# Mutating a minibinder against a DUF1871 family protein

The binder covers a patch of helices and loops on a DUF1871 family protein from Desertihabitans, where acidic side chains lie among glycines and hydrophobic residues. All structures and outcomes here come from computation, with no laboratory measurement behind them.

Target sequence: MVRISATPPGRGPAQQIVRAGLQRWDPIGSIRAGGPADEYDDLVEPVLETAASGAGAETLGSALRQVLRSDYGLSRPEGECVDVARDVLEGLHAGRHLPPPGTTEPAPEDSGTGFVRG

Starting minibinder, 72 residues: SPIVLPVDDRFVVVIERVNGEFVFEVREKRTGRVYARIAVPVEIVLNSRAYPQYSPKELIREAIRRAREAAQ

Co-folded model of the target and the binder:
Amino acid sequence: MVRISATPPGRGPAQQIVRAGLQRWDPIGSIRAGGPADEYDDLVEPVLETAASGAGAETLGSALRQVLRSDYGLSRPEGECVDVARDVLEGLHAGRHLPPPGTTEPAPEDSGTGFVRG
Amino acid sequence: SPIVLPVDDRFVVVIERVNGEFVFEVREKRTGRVYARIAVPVEIVLNSRAYPQYSPKELIREAIRRAREAAQ
């Protein structure tokens, strides 16, 4: 259920890693220009959920690129988006926030585009 | 200094904070022609939870939409 009141800020350790990666990337320059610190906060949970489902850097990077197109109308190179995704995934693995490899939760779909929403 | 964002092969968005406003300009790359410009007070943009249609995301989308319409 989508609530009207904001969920607690995405401030768990995993959420903080994702948030920091998105803010470092700052693909629309909003943070650099002095815009809202929460510019990318609506992406934190979808990115974390996609990573937790076992997505690799290419799949997650493609999803980041698609969200820039769908939400902002902007294009960014696929390689940049993959590099950002890799950086975020490396941080999540280093913090032990992802399932171990070989945990057998199979990916339920064969599509890898877009974020899991919902 | 201004932020320059690629939109597509034809357009960029230029974002600048000038005199208490965020300014979003869509320019054609080849000519430099301005196809759209939106300026909004910084305090409104920073309070985008109260004014969701004035978030940077929505302002960028709207500026691009206007530019494409103007280019038709």

Each trial makes a mutation in the binder and compares the result with the running best, which at first is the starting design.

## Trial 1: p.Ile60Val

In the binder's second helix, p.Ile60Val comes out behind in the prediction. Ile60 rests against target Ile28, Tyr72 and Leu74, whereas valine, one carbon smaller, only grazes the latter two. Binder Ile3 gains a contact with target Ala33, but binder Leu5, Pro6 and Ile64 lose theirs with target Leu74, Ser75 and Gly73, respectively. Valine probably underfills this hydrophobic spot.

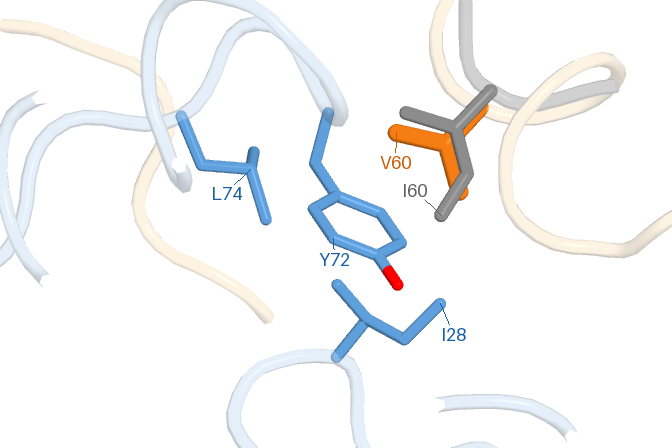
p.Ile60Val, with the old side chain gray, the new one orange, and target Ile28, Tyr72 and Leu74 blue. Each close-up shows one of several predicted models, with close polar atoms joined by dashes; the text goes by what most predictions agree on, which may be fewer bonds.

## Trial 2: p.Ile60Asp

The prediction puts p.Ile60Asp behind as well. Aspartate likewise loses target Ile28 and only brushes Tyr72 and Leu74. Both replacements offer less nonpolar surface than isoleucine, which may be their shared weakness.

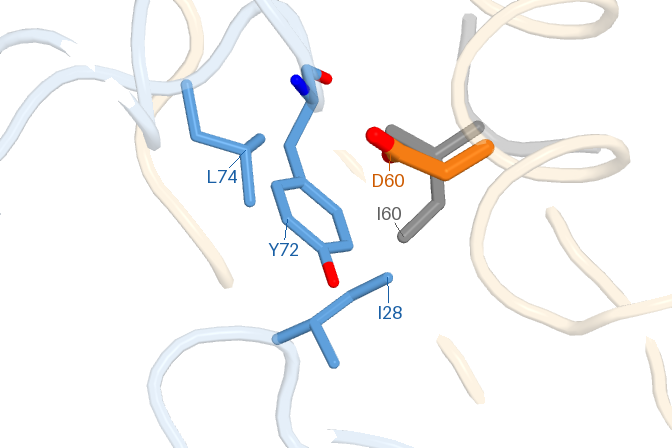
p.Ile60Asp beside target Ile28, Tyr72 and Leu74.

## Trial 3: p.Lys57Glu

On the same helix, p.Lys57Glu comes out far behind in the prediction. Lys57 forms salt bridges with target Asp42 and Asp71 and lies against Asp71 and Tyr72. The variant cannot be placed reliably, but a negative charge would plausibly be repelled by those aspartates.

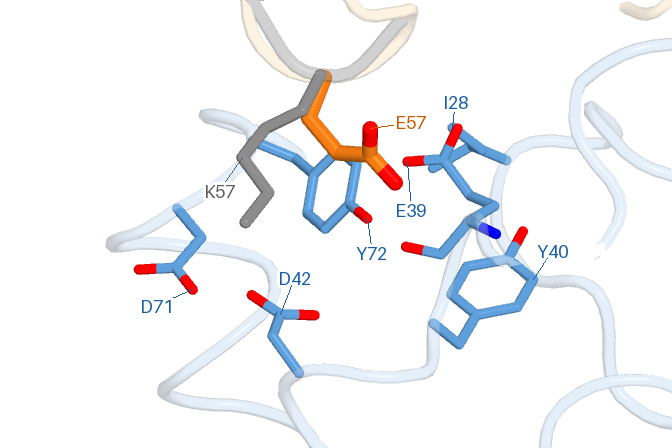
p.Lys57Glu laid onto the earlier design's pose, near target Glu39, Asp42, Asp71 and Tyr72.

## Trial 4: p.Lys57Tyr

With p.Lys57Tyr, the design falls far behind in the prediction. Its position on the target is again uncertain. Tyrosine is neutral and cannot replace the salt bridges, suggesting that losing the positive charge is costly even without repulsion.

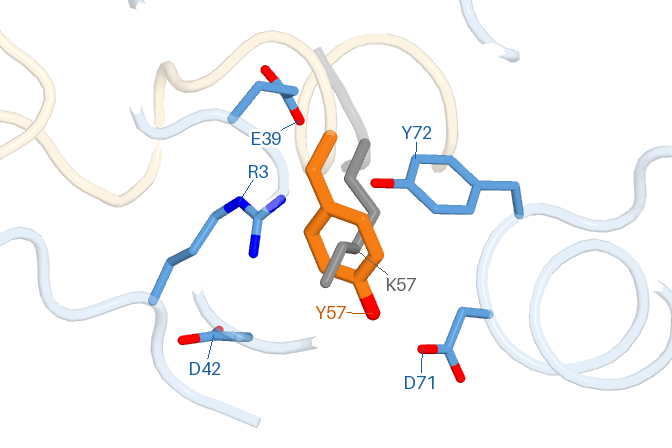
p.Lys57Tyr among target Arg3, Glu39, Asp42, Asp71 and Tyr72.

## Trial 5: p.Ile64Ala

Further along the second helix, p.Ile64Ala lands behind in the prediction. Ile64 covers target Gly73, whose lack of a side chain allows a close approach to the backbone. Alanine may be too short to reach it, though no dependable model of the complex confirms this.

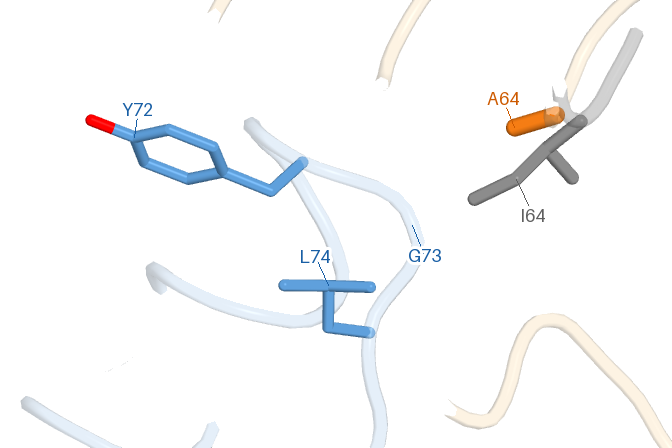
p.Ile64Ala with target Tyr72, Gly73 and Leu74.

## Trial 6: p.Val4Pro

In the binder's N-terminal loop, p.Val4Pro comes out ahead in the prediction and joins the running best. Neither residue touches the target consistently. Elsewhere, binder Phe22 gains target Gly34, while binder Ile3 and Ile60 lose target Gly29 and Leu74, respectively. These shifts give no clear explanation; proline may restrict the loop to a useful shape.

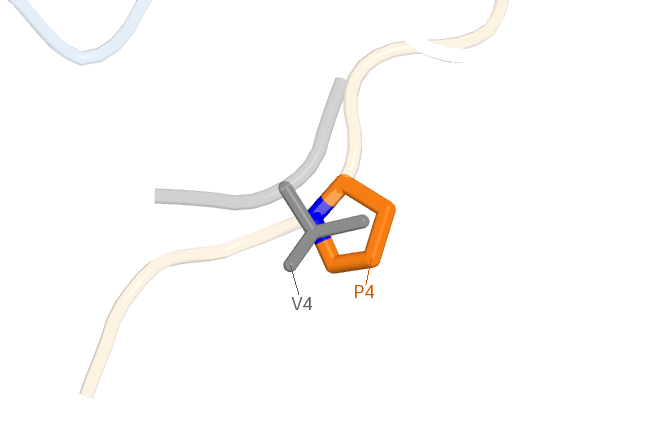
p.Val4Pro, with no target residue close enough to draw.

## Trial 7: p.Arg61Phe

The second-helix mutation p.Arg61Phe ends up far behind the new running best in the prediction. Arg61 leans on target Asp71, while phenylalanine touches Asp71, Tyr72 and Gly73. The broader contact apparently cannot make up for removing a positive charge beside an acidic residue.

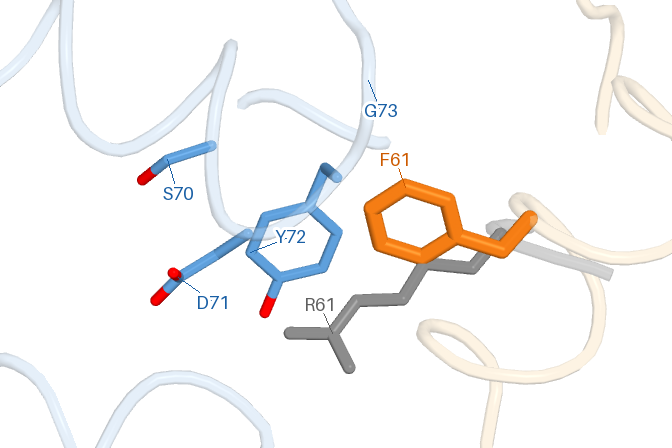
p.Arg61Phe near target Ser70, Asp71, Tyr72 and Gly73.

## Trial 8: p.Lys57Asn

The prediction leaves p.Lys57Asn far behind. Asparagine still meets target Tyr72, and binder Ile60 regains target Leu74, but the salt bridges to target Asp42 and Asp71 disappear. A short, neutral polar group seems a poor substitute for lysine's reach and charge.

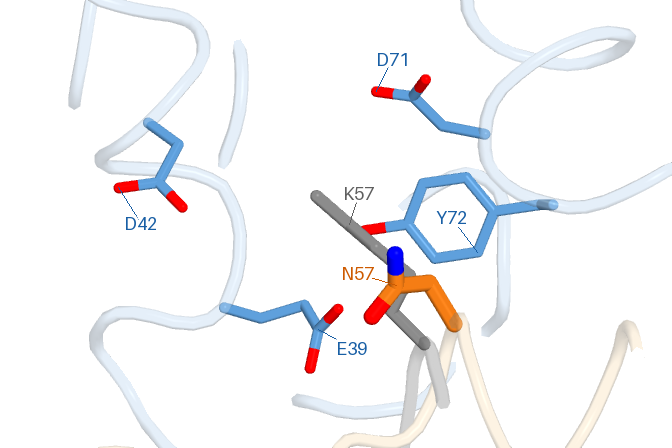
p.Lys57Asn with target Glu39, Asp42, Asp71 and Tyr72.

## Trial 9: p.Val45Phe

In the first helix, p.Val45Phe comes out behind in the prediction. Val45 sits against target Pro36, and phenylalanine extends this contact to Gly35. Binder Ile60 recovers target Leu74, but binder Phe22 loses target Gly35 and binder Pro56 loses target Pro36. The large ring appears to take surface from its neighbours.

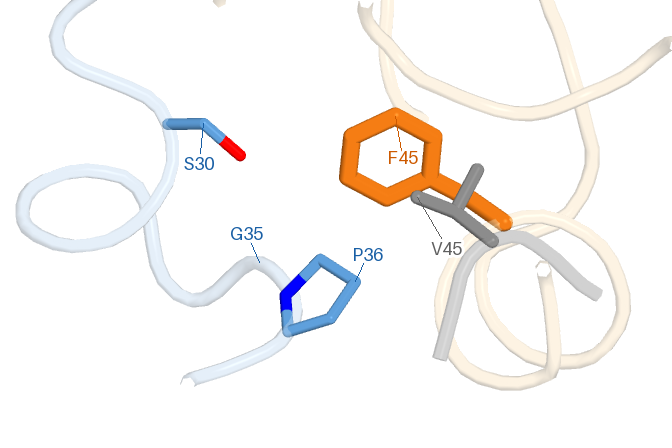
p.Val45Phe beside target Ser30, Gly35 and Pro36.

## Trial 10: p.Ile64Val

The conservative mutation p.Ile64Val drops far behind in the prediction. Isoleucine reaches target Gly73, whereas valine makes no lasting contact. As with alanine, length seems to matter, although the contacts do not explain why this smaller change brings so large a setback.

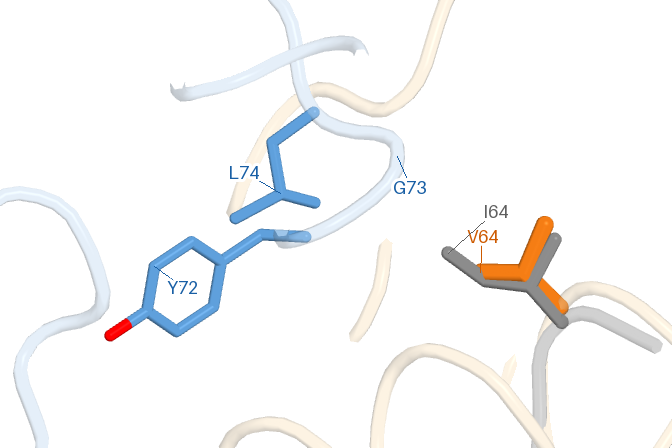
p.Ile64Val near target Tyr72, Gly73 and Leu74.

## Trial 11: p.Lys57Ile

A design carrying p.Lys57Ile comes out far behind in the prediction. There is no trustworthy arrangement from which to read its contacts. Isoleucine offers hydrocarbon, as lysine's stem does, but lacks the charged tip that target Asp42 and Asp71 seem to require.

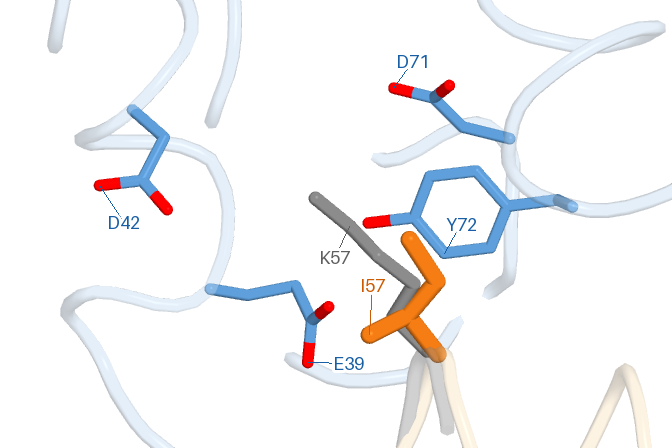
p.Lys57Ile among target Glu39, Asp42, Asp71 and Tyr72.

## Trial 12: p.Arg61Tyr

In the prediction, p.Arg61Tyr trails far behind. Tyrosine exchanges arginine's contact with target Asp71 for one with target Tyr72, which binder Ile60 then no longer touches. A ring with a hydroxyl evidently does not replace arginine either, pointing again to the charge.

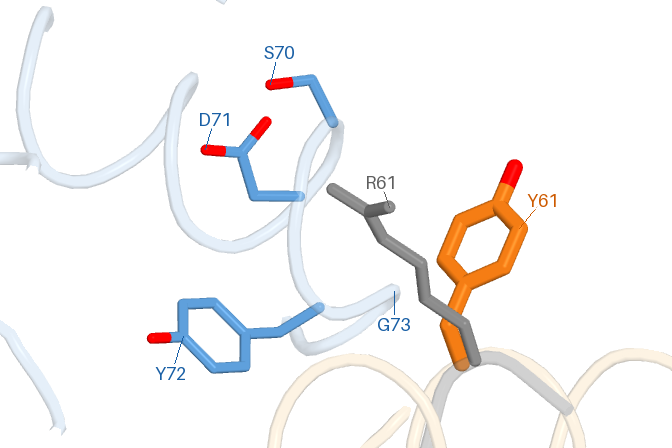
p.Arg61Tyr beside target Ser70, Asp71, Tyr72 and Gly73.

## Trial 13: p.Pro6Ser

Back in the N-terminal loop, p.Pro6Ser moves ahead in the prediction, making p.Val4Pro/p.Pro6Ser the running best. Proline and serine form the same kind of hydrogen bond, from their backbone to that of target Ser75, so the contacts leave the gain unexplained. Serine's freer backbone might accommodate that bond more easily.

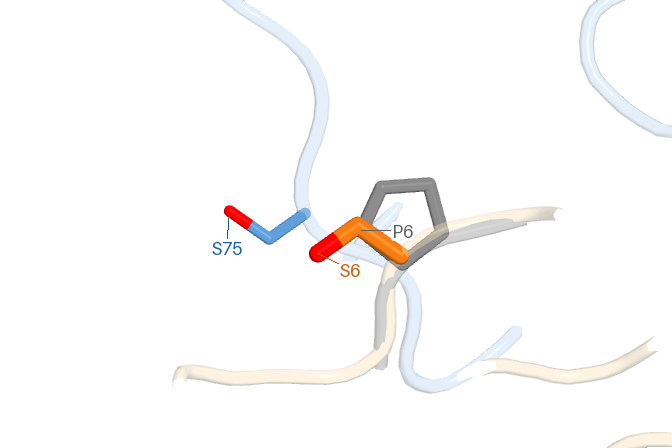
p.Pro6Ser next to target Ser75.

## Trial 14: p.Arg61Phe

Repeated on the updated running best, p.Arg61Phe again comes out far behind in the prediction. Here Arg61 donates a hydrogen bond to the backbone of target Ser70 and touches Asp71 and Tyr72. Phenylalanine keeps the latter contacts and adds Gly73, but cannot form that bond; binder Val45 also loses target Pro36. Arginine's charged, hydrogen-bonding tip probably matters more than extra packing.

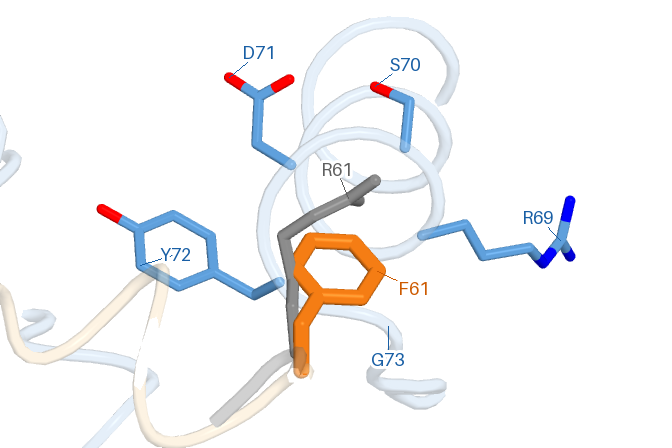
p.Arg61Phe with target Arg69, Ser70, Asp71, Tyr72 and Gly73.

## Trial 15: p.Ser48Arg

In the loop after the first helix, p.Ser48Arg comes out ahead in the prediction and is carried forward. Serine only skims target Pro36. Arginine lies along target Pro36 and Asp38, forming a salt bridge with Asp38 and a hydrogen bond to its backbone. Its length and charge likely suit this acidic loop.

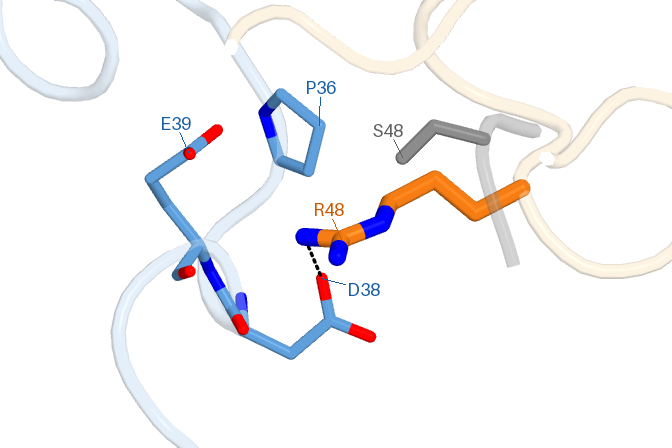
p.Ser48Arg near target Pro36, Asp38 and Glu39.

## Trial 16: p.Arg48Glu

Reversing that charge with p.Arg48Glu puts the design behind in the prediction. Arginine's interactions with target Pro36 and Asp38 vanish, and glutamate finds no stable partner. This suggests that a long side chain is not enough without the positive charge.

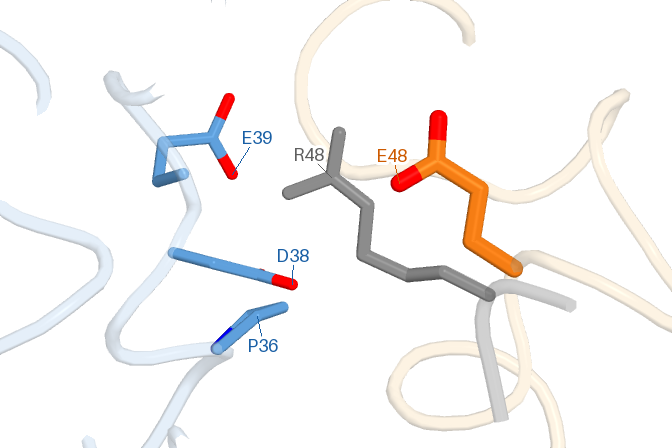
p.Arg48Glu with target Pro36, Asp38 and Glu39.

## Trial 17: p.Val45Ser

The prediction places p.Val45Ser far behind. Small, polar serine gives up valine's contact with target Pro36 and holds no other. Taken with the phenylalanine result, this suggests that the proline ring is best met by a nonpolar group of moderate size.

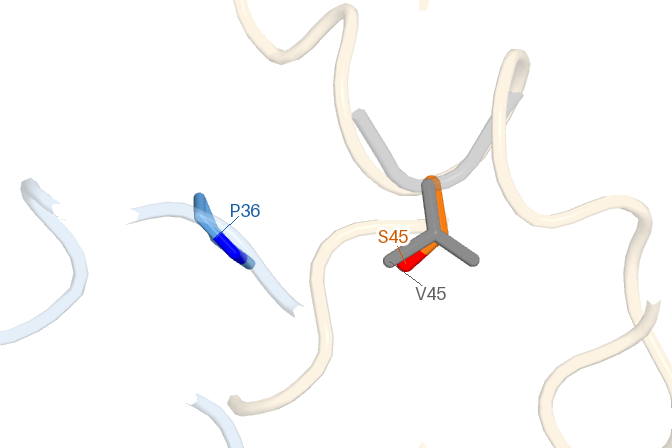
p.Val45Ser beside target Pro36.

## Trial 18: p.Ser6Pro

The reversion p.Ser6Pro comes out behind in the prediction, so serine stays. The backbone hydrogen bond with target Ser75 persists in both designs. The preference for serine thus holds with binder Arg48 present, still without an explanation from the contacts.

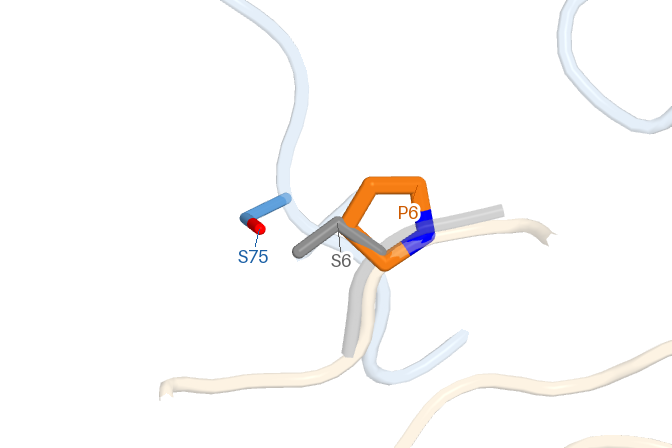
p.Ser6Pro next to target Ser75.

## The resulting design: p.Val4Pro/p.Pro6Ser/p.Ser48Arg

The overall best carries p.Val4Pro/p.Pro6Ser/p.Ser48Arg. It comes out far ahead of the starting design in the prediction, with a confidently modelled interface.

Final sequence: SPIPLSVDDRFVVVIERVNGEFVFEVREKRTGRVYARIAVPVEIVLNRRAYPQYSPKELIREAIRRAREAAQ

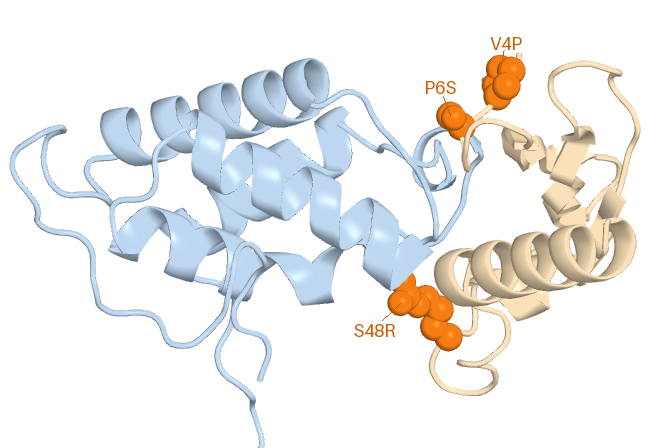
The final complex, with the target pale blue, the binder pale orange and the mutated side chains as orange spheres.

## What this target wants from a binder

The predictions favor long, positively charged side chains facing the target's aspartates. Binder Lys57 bridges target Asp42 and Asp71, binder Arg48 pairs with target Asp38, and binder Arg61 hydrogen-bonds to the backbone of target Ser70 and Asp71.

They also favor hydrophobic side chains of fitting size: binder Ile60 on target Ile28 and Tyr72, binder Ile64 on target Gly73, and binder Val45 on target Pro36. Binder Leu5, Ile15, Phe22, Leu46 and Pro56 add further packing, though no trial tests them. In the binder's N-terminal loop, proline is preferred at position 4 and serine at position 6, whose backbone pairs with target Ser75.

The predictions argue against neutral or acidic replacements for binder Lys57, aromatic rings at 61, glutamate at 48, smaller side chains at 60 or 64, and either a bulky ring or a small polar residue at 45.